# Questions at the Interface: An Antibody Fv on TdiR

Target, the transcriptional regulatory protein TdiR (possibly one domain of it): MNGVGAGDRASVCIVDDDASVRKSLANLLRSAGFGTFLFASGGEFLASDEAREAGCALLDLKMPGLGGLEIQRELALLGWGLPVICMSAHWNDDGLVQSMREGAVACLRKPFSEEALLEAIGLALRRR

Starting antibody Fv, heavy chain then light chain: VH: EVQLVQSGPELKKPGASVKVSCKASGYTFTYFLINWVRQAPGQGLEWMGWIDPGTGKPTYADDFKGRFVFSLDTSVSTAYLQISSLKAEDTAVYYCERVYRGKNWGQGTLVTVSS VL: DIQVTQSPSSLSASVGDRVTITCITSTDVSNRLNWYQQKPGKVPKLLISGADYLQPGVPSRFSGSGSGTDFTLTISSLQPEDVATYYCLQKYSRQWTFGQGTKVEIK

This is the structural model for those sequences.
Amino acid sequence: MNGVGAGDRASVCIVDDDASVRKSLANLLRSAGFGTFLFASGGEFLASDEAREAGCALLDLKMPGLGGLEIQRELALLGWGLPVICMSAHWNDDGLVQSMREGAVACLRKPFSEEALLEAIGLALRRR
Amino acid sequence: EVQLVQSGPELKKPGASVKVSCKASGYTFTYFLINWVRQAPGQGLEWMGWIDPGTGKPTYADDFKGRFVFSLDTSVSTAYLQISSLKAEDTAVYYCERVYRGKNWGQGTLVTVSS
Amino acid sequence: DIQVTQSPSSLSASVGDRVTITCITSTDVSNRLNWYQQKPGKVPKLLISGADYLQPGVPSRFSGSGSGTDFTLTISSLQPEDVATYYCLQKYSRQWTFGQGTKVEIK
Repeated sequence: MNGVGAGDRASVCIVDDDASVRKSLANLLRSAGFGTFLFASGGEFLASDEAREAGCALLDLKMPGLGGLEIQRELALLGWGLPVICMSAHWNDDGLVQSMREGAVACLRKPFSEEALLEAIGLALRRR
Repeated sequence: EVQLVQSGPELKKPGASVKVSCKASGYTFTYFLINWVRQAPGQGLEWMGWIDPGTGKPTYADDFKGRFVFSLDTSVSTAYLQISSLKAEDTAVYYCERVYRGKNWGQGTLVTVSS
Repeated sequence: DIQVTQSPSSLSASVGDRVTITCITSTDVSNRLNWYQQKPGKVPKLLISGADYLQPGVPSRFSGSGSGTDFTLTISSLQPEDVATYYCLQKYSRQWTFGQGTKVEIK
């Protein structure tokens, strides 16, 4: 953590095309004191300014159009240094392996526990 | 070398339809939203909405729900704006924009609606 | 919908003057406000994103400030090439809204 109090905690970008997943994660992270920014697609995420302020991004690996790996690569081109945590319903995807090789902090298998999520975010924030 | 090239000017009568094209090149078309922005002569900019080429999903500004339809042909990296039942007040320049750092605007398409 | 009120609607200033343009939003938009420049007969150009982030290639005499509902674009020393209409855009909601524009002229 950055050592900041309530309302001062890092914000987390959540990029997932499933509205129920976005809402569930937002509720969980807000209850843990994080700000959240929600995006239904990679295009919406890349159109935003929130990544410049966020501590990390939770990226769904598989989405229509621009998936988590493609977003990760675009973030690298932008030079923002934003730590990435991938989310996946499938563990054996070649994209998952490549995402980790290209510097994702962690990948979380859906459904995942609150503890696993918060641990991954902790790791990501230490890399920021 | 990112370019957005729009179709040429249109002169239409009230009640007709028009379809403006916006052909993108120099980048992966499905990665970025395409905005549509209108500017009536001598007036300010109006956001009309966007289309997400990755999902195919449009989002319309409230004032542009109805006669305005965004569409795509991803095989040729082209976005379209269709306006039906044209009115004199639709006379404007219509811009497309790749929503990424504001650098990539089409040149604009003048649509003139005159009886 | 979030209303965006830009002021003044026009201004006239001398070369070298400090110019200030404001945008006020009807609700808190955090830092989700952009500034655009449109020279006569040209396409709009993004100057500032996220309230205060100057875009690459934009002269350093341009700056942005503000958060929440009150935002300012400043030109520290007006130049002849800055004659244009300036627009703010809120992008906090999924209903983006441009301000009405501020026309800047040289005396």

Residues are numbered sequentially along each chain shown. The site on the target centers on a helix carrying G43, E44, L46, A47, D49, E50, R52 and E53. Beside it lie E70, E74 and L78, also helical, strand residue F37, and loop residues S41, P64, G65, L66 and W80. It is a mixed surface: greasy patches from L46, L66, L78 and W80, ringed by acids, with R52 as a positive exception.

In the starting design, heavy-chain Y31, F32 and L33 rest on the helices, while light-chain R32 and R94 pair with the acids E50 and E44. Structures and verdicts alike are computed by a model, not measured, so whether any of these designs really binds is unknown. Each variant is compared with the parent, the best design so far.

## Heavy-chain L33→I with light-chain R32→Y

What happens if CDR-H1 swaps one greasy side chain for another of the same size, while CDR-L1 trades a positive charge for an aromatic ring?

Prediction: the variant is predicted to bind far worse, and the parent stays. In the parent, L33 nestles against target G43, E44 and A47, and R32 forms a salt bridge with E50. The model finds no trustworthy placement for the variant, so its new contacts can't be read. A likely factor is the lost positive charge opposite E50.

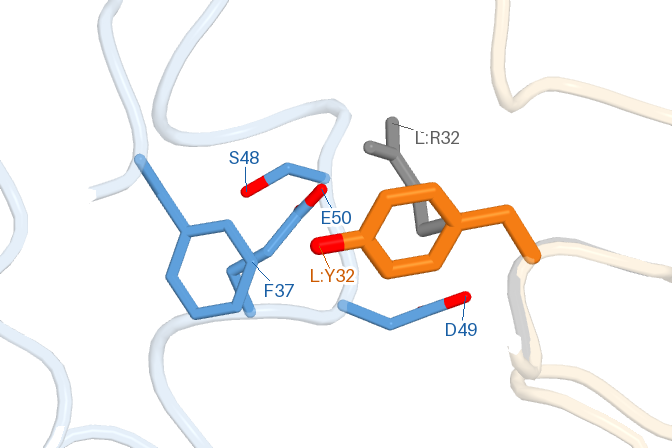
Light-chain R32→Y, laid onto the parent's pose, with target F37, S48, D49 and E50; the old side chain is gray, the new one orange and the target blue. Only one of the repeated predictions is pictured each time, with dashes for its possible hydrogen bonds; only those that persist from model to model count as bonds in the text.

## Heavy-chain L33→Y with light-chain R94→Y

Can tyrosine, a favorite of antibody loops, serve at both of these positions?

Prediction: this is a far poorer predicted binder, so the parent is unchanged. L33 fits against G43, E44 and A47, and R94, in CDR-L3, makes a salt bridge with E44. Again the variant's placement is too uncertain to interpret. Tyrosine can't replace arginine's charge beside E44, which may contribute, though the pair can't be separated.

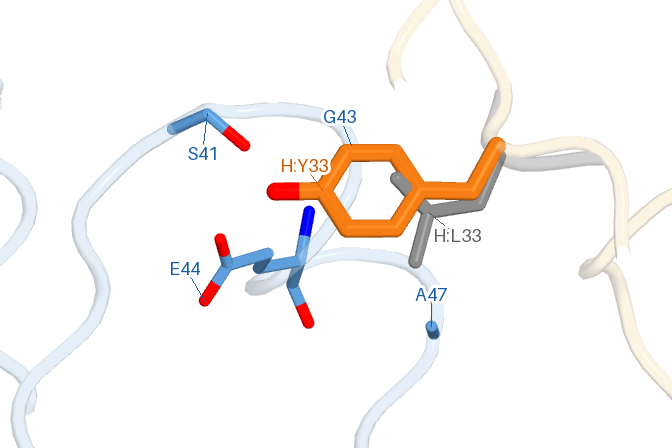
Heavy-chain L33→Y, laid onto the parent's pose, with target S41, G43, E44 and A47.

## Heavy-chain D52→H, T55→F and Y100→W with light-chain N34→H

Would four larger, ring-bearing side chains grip the target more firmly?

Prediction: far worse binding is expected, and the parent holds. There, D52 hydrogen-bonds to S41 despite sitting near the like-charged E44, Y100 lies against L78, and T55 and N34 make only light contact. No reliable arrangement emerges for the variant. Since every new side chain is larger, crowding is a plausible inference, but no single mutation can be blamed.

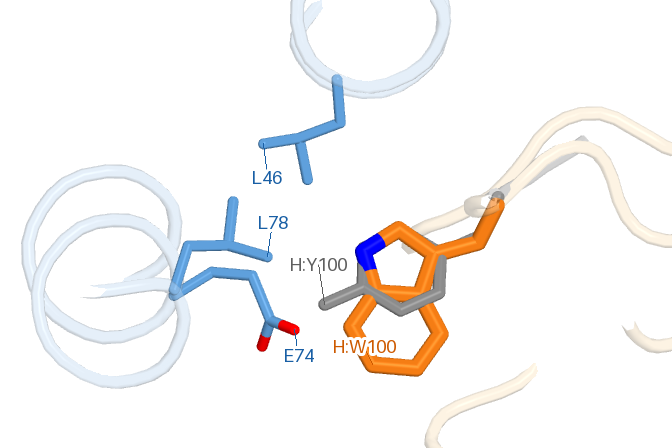
Heavy-chain Y100→W, laid onto the parent's pose, with target L46, E74 and L78.

## Light-chain N31→K and Y92→G

What if CDR-L1 gains a positive charge while CDR-L3 gives up a tyrosine?

Prediction: this variant is a better predicted binder and becomes the new parent. N31's hydrogen bond to E53 disappears, and K31 merely grazes D49. Position 92 has no steady contact before or after. Elsewhere, light-chain D52 gains a salt bridge with target R52, and heavy-chain R101 gains a hydrogen bond to the backbone of L77. A lysine near so many acids probably suits the site's charge.

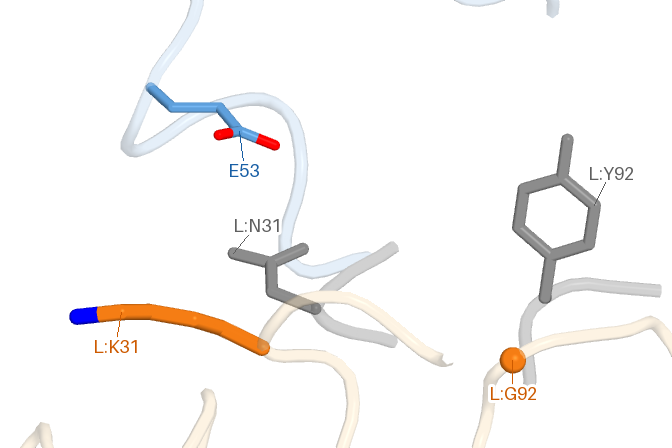
Light-chain N31→K and Y92→G, with target E53.

## Light-chain Y53→V and W96→F

Can the light chain manage with a smaller side chain in CDR-L2 and a smaller ring in CDR-L3?

Prediction: the variant is predicted to bind far worse, so both mutations are dropped. V53 still rests on target R52, as Y53 does. F96 loses W96's slight contact with A47, and heavy-chain R101 loses its hydrogen bond to L77's backbone. Valine's smaller, non-aromatic surface may cover R52 less well, but these contacts only partly explain so large a drop.

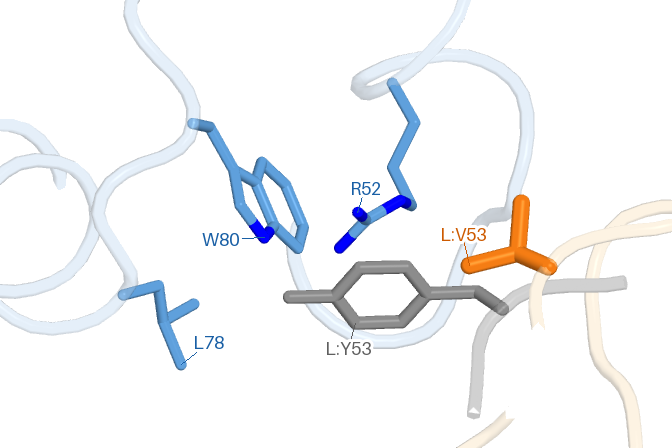
Light-chain Y53→V, with target R52, L78 and W80.

## Heavy-chain R101→P with light-chain S30→G

Is a charged arginine worth keeping in CDR-H3, or will a compact proline do, with a glycine placed in CDR-L1?

Prediction: better binding is expected, and the variant becomes the parent. P101 keeps the contact with L78 but gives up the hydrogen bond to L77's backbone, so that bond appears dispensable here. Y100 now also reaches W80, while G30 loses S30's faint touch on E53. An uncharged side chain plausibly suits greasy L78, though the two mutations are not tested apart.

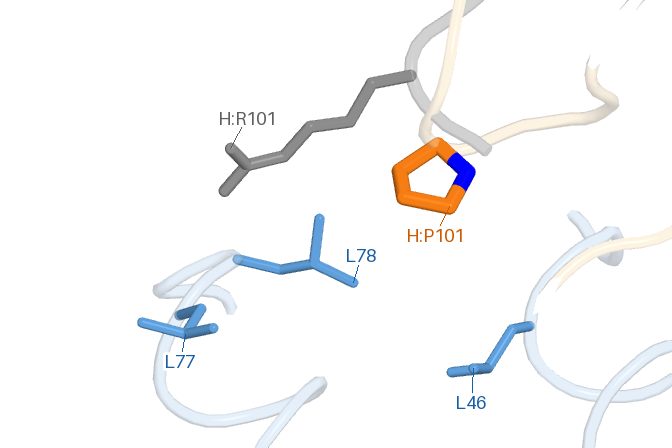
Heavy-chain R101→P, with target L46, L77 and L78.

## Heavy-chain D52→N and V99→H with light-chain R32→N and Y53→L

How much does the interface depend on charge at two positions and on the side chains at two others?

Prediction: this is a far poorer predicted binder, and the parent remains. It has D52 bonded to S41, V99 against A47, R32 paired with E50, and Y53 over R52. The variant has no dependable placement to compare. Losing the positive charge opposite E50 is again a reasonable suspect, but only one among four.

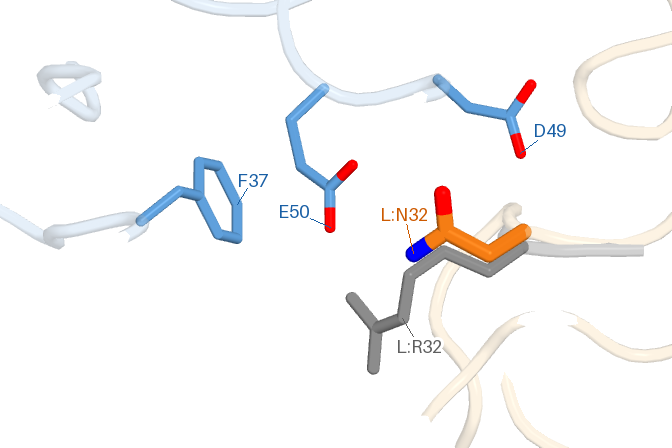
Light-chain R32→N, laid onto the parent's pose, with target F37, D49 and E50.

## Heavy-chain F32→W and D52→T with light-chain R32→L and G50→Y

Does extra bulk in CDR-H1 and CDR-L2 make up for charges removed elsewhere?

Prediction: far worse, and nothing is carried forward. In the parent, F32 covers L46, D52 bonds to S41, R32 pairs with E50, and G50 uses its own backbone to hydrogen-bond with D49 and R52. The model can't place the variant convincingly. Leucine, like asparagine and tyrosine before it, can't offer E50 a positive charge, which may be part of the cause.

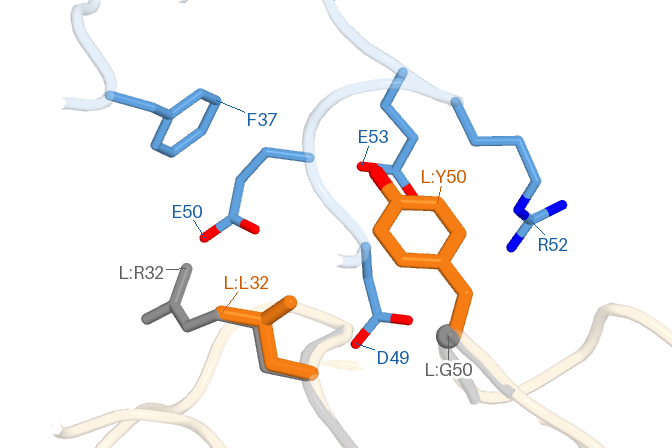
Light-chain G50→Y and R32→L, laid onto the parent's pose, with target F37, D49, E50, R52 and E53.

## Heavy-chain F32→Y, Y100→G and K103→S with light-chain Q95→P

What if CDR-H1 gains a hydroxyl while CDR-H3 loses a whole aromatic side chain?

Prediction: the variant is predicted to bind better and is the new parent. Y32 keeps F32's contact with L46 and adds both packing and a hydrogen bond to E74. G100 gives up Y100's contacts with L46, A47 and W80, keeping only a light touch on L46. Positions 103 and 95 have no steady contact either way. Tyrosine's mix of ring and polar group plausibly suits L46 beside E74; why losing Y100 is tolerated, the contacts don't show.

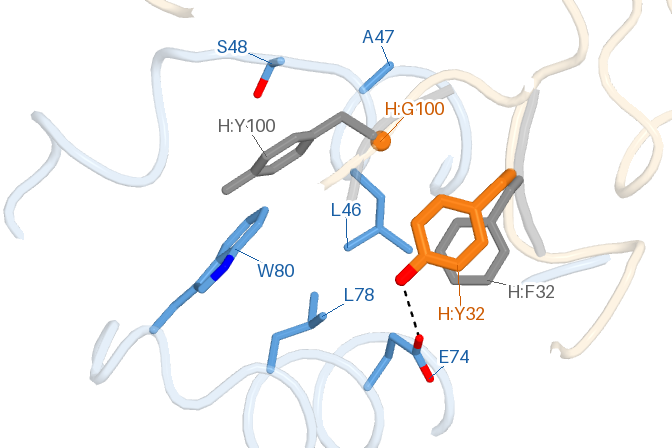
Heavy-chain F32→Y and Y100→G, with target L46, A47, S48, E74, L78 and W80.

## Heavy-chain Y32→F with light-chain L33→Q

Does the hydroxyl on Y32 matter once the ring is in place?

Prediction: binding is expected to be worse, so the parent stays. F32 still lies against L46 and E74, but the hydrogen bond to E74 is gone. Light-chain position 33 brushes D49 with either residue. The missing polar group is the likeliest reason, although L33→Q may contribute.

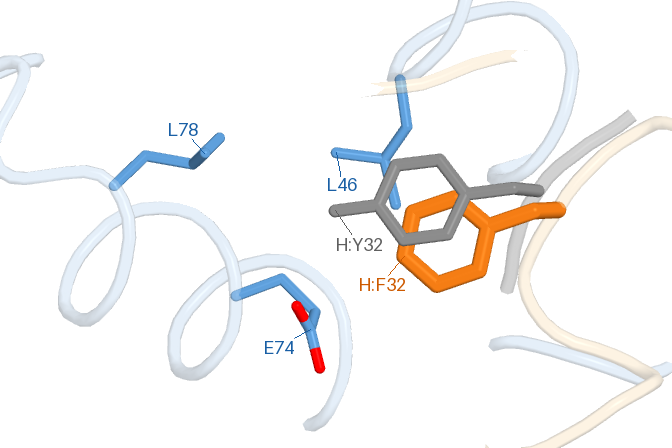
Heavy-chain Y32→F, with target L46, E74 and L78.

## Heavy-chain G54→Y with light-chain N34→R

Can a tyrosine in CDR-H2 and an arginine in CDR-L1 turn two faint contacts into firm ones?

Prediction: the variant is a far poorer predicted binder, and the parent is kept. Yet the contacts look richer: Y54 covers G65 and L66, R34 forms a salt bridge with D49, and P101 reaches W80. The contacts don't explain the result. It is a useful warning that adding contacts need not improve the predicted whole.

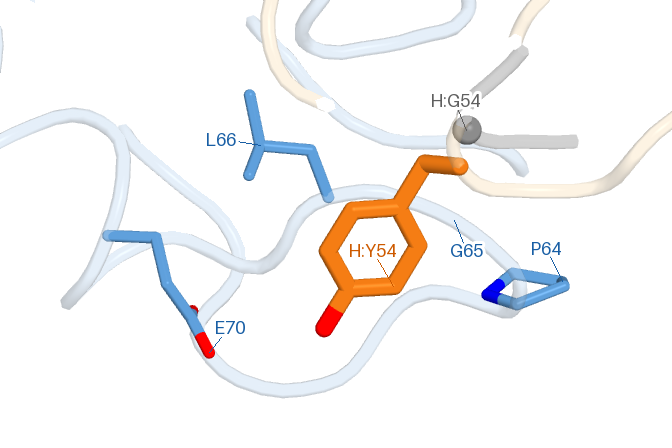
Heavy-chain G54→Y, with target P64, G65, L66 and E70.

## Heavy-chain G54→K with light-chain G50→L

Might a lysine near E70 and a leucine in CDR-L2 do better than two glycines?

Prediction: far worse binding is expected, with no change of parent. There, G54 lightly meets P64 and G65, and G50's backbone hydrogen-bonds to D49. The variant's placement is unreliable. Both replacements add bulk where glycine has none, so crowding is a fair guess, not a demonstrated cause.

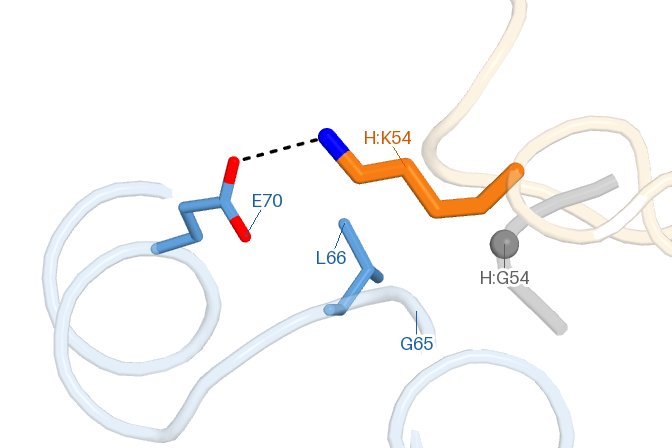
Heavy-chain G54→K, laid out with target G65, L66 and E70.

## Heavy-chain Y31→W with light-chain R94→V

Is a larger ring in CDR-H1 an upgrade, and can R94 now be spared?

Prediction: the variant is predicted to bind worse, and the parent holds. W31 meets the same L66, E70 and E74 as Y31. V94 loses R94's light contact with E44, while G54 gains a backbone-to-backbone hydrogen bond with G65. Removing a positive charge near E44 may hurt, but the tryptophan can't be cleared.

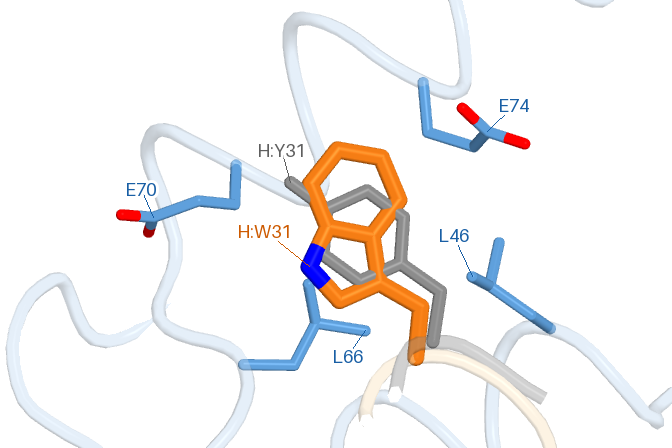
Heavy-chain Y31→W, with target L46, L66, E70 and E74.

## Heavy-chain Y32→L with light-chain S49→M

If L46 is greasy, will a plain leucine satisfy it, with a methionine added in the light-chain framework?

Prediction: this is a far poorer predicted binder, so neither mutation is kept. L32 still covers L46 but loses all of Y32's contact with E74, and heavy-chain W50 lets go of E44. Gains elsewhere, including Y53 and P101 against W80 and a backbone hydrogen bond from M49 to R52, don't offset this. Leucine lacks the polar group that E74 seems to favor.

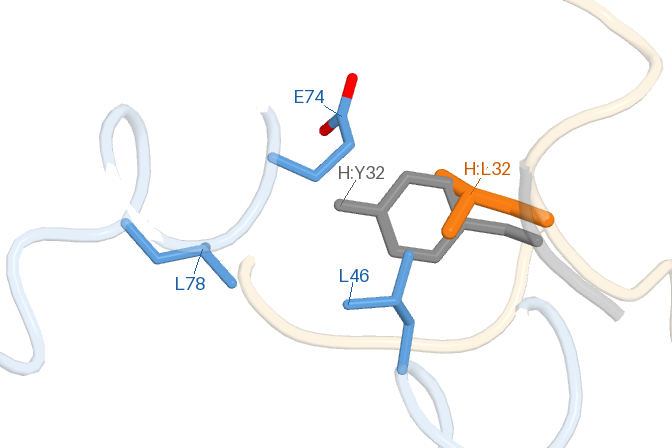
Heavy-chain Y32→L, with target L46, E74 and L78.

## Heavy-chain Y32→F and S103→V with light-chain V29→I and Q55→E

What does Y32→F do when its companions sit where the parent makes no steady contact?

Prediction: worse, and the parent is unchanged. F32 keeps L46 and E74 but not the hydrogen bond, and P101 gains W80. The other three positions still touch nothing steadily. This points more firmly to the hydroxyl at position 32, though the companions could act indirectly.

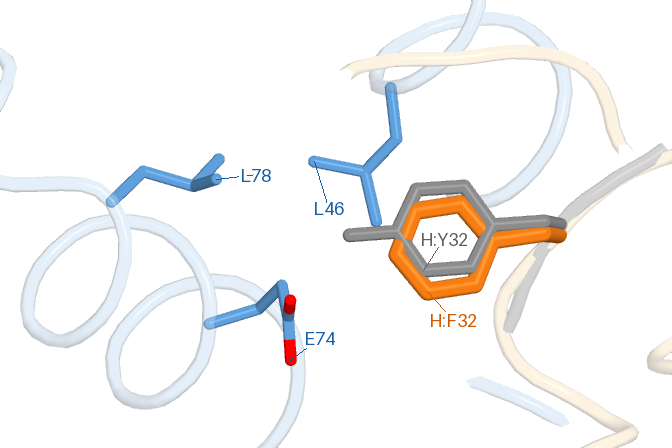
Heavy-chain Y32→F, with target L46, E74 and L78.

## Heavy-chain Y32→F, L33→I and G54→A with light-chain G30→K

Can several modest changes, mostly in the heavy chain, add up to something useful?

Prediction: far worse binding is expected, and the parent stands. F32 keeps L46 but loses E74; I33 keeps G43 and E44 but loses A47. Y31 exchanges E74 for G65, A54 touches as lightly as G54, and K30 only skims E53. The lost polar contact with E74 fits the drop, but the shares can't be divided.

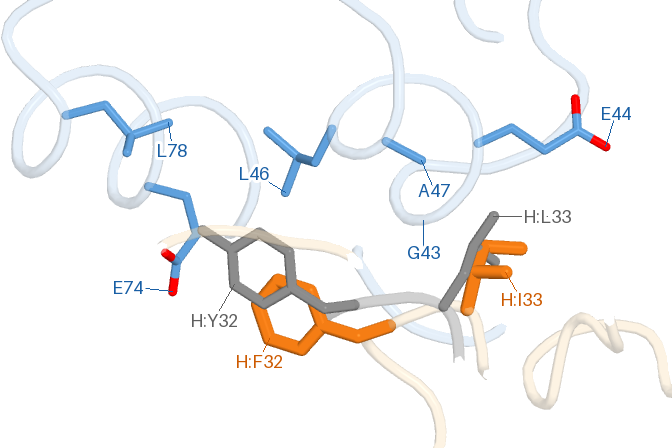
Heavy-chain L33→I and Y32→F, with target G43, E44, L46, A47, E74 and L78.

## The best design

The best design is the parent that emerged from the F32→Y, Y100→G, K103→S and Q95→P variant. It also carries heavy-chain R101→P and light-chain S30→G, N31→K and Y92→G, and is predicted to bind far better than the start.

Final antibody Fv, heavy chain then light chain: VH: EVQLVQSGPELKKPGASVKVSCKASGYTFTYYLINWVRQAPGQGLEWMGWIDPGTGKPTYADDFKGRFVFSLDTSVSTAYLQISSLKAEDTAVYYCERVGPGSNWGQGTLVTVSS VL: DIQVTQSPSSLSASVGDRVTITCITSTDVGKRLNWYQQKPGKVPKLLISGADYLQPGVPSRFSGSGSGTDFTLTISSLQPEDVATYYCLQKGSRPWTFGQGTKVEIK

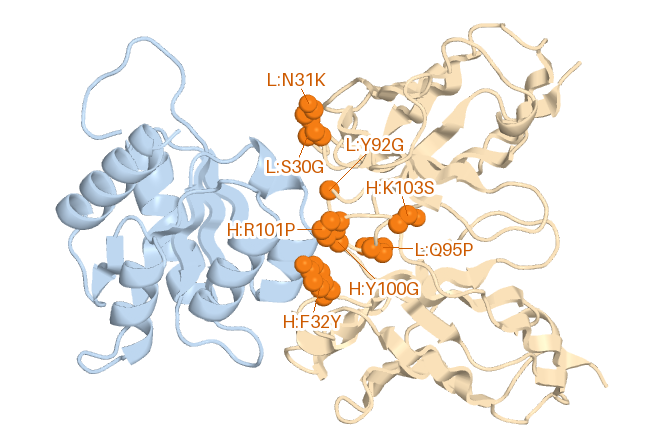
The whole final complex, target pale blue and binder pale orange, with side chains that differ from the start shown as orange spheres.

## What this target wants from a binder

The predictions favor a heavy chain that pairs greasy contact with a little polarity. Position 32 is the clearest lesson: tyrosine covers L46 and hydrogen-bonds to E74, while phenylalanine and leucine both fare worse there, always in company. At 33, leucine fits G43, E44 and A47, and neither isoleucine nor tyrosine helps. Y31 serves L66, E70 and E74; tryptophan brings no evident gain. In CDR-H3, V99 against A47 and a compact P101 against L78 belong to the best design, and position 100 tolerates glycine.

On the light chain, the acids favor positive charge. R32 faces E50, and every uncharged replacement tried comes with a far worse prediction, though never alone. K91 bonds to A47's backbone and pairs with D49, but is never varied. Y53 over R52 looks preferable to valine or leucine.

Avoid filling the glycine positions, heavy-chain 54 and light-chain 50: every larger residue tried there accompanies a far worse prediction. Be wary, too, of replacing heavy-chain D52. It sits near E44, yet it bonds to S41, and no variant lacking it does well. Mixed variants leave doubt about each of these, so they are best treated as predictions to test one mutation at a time.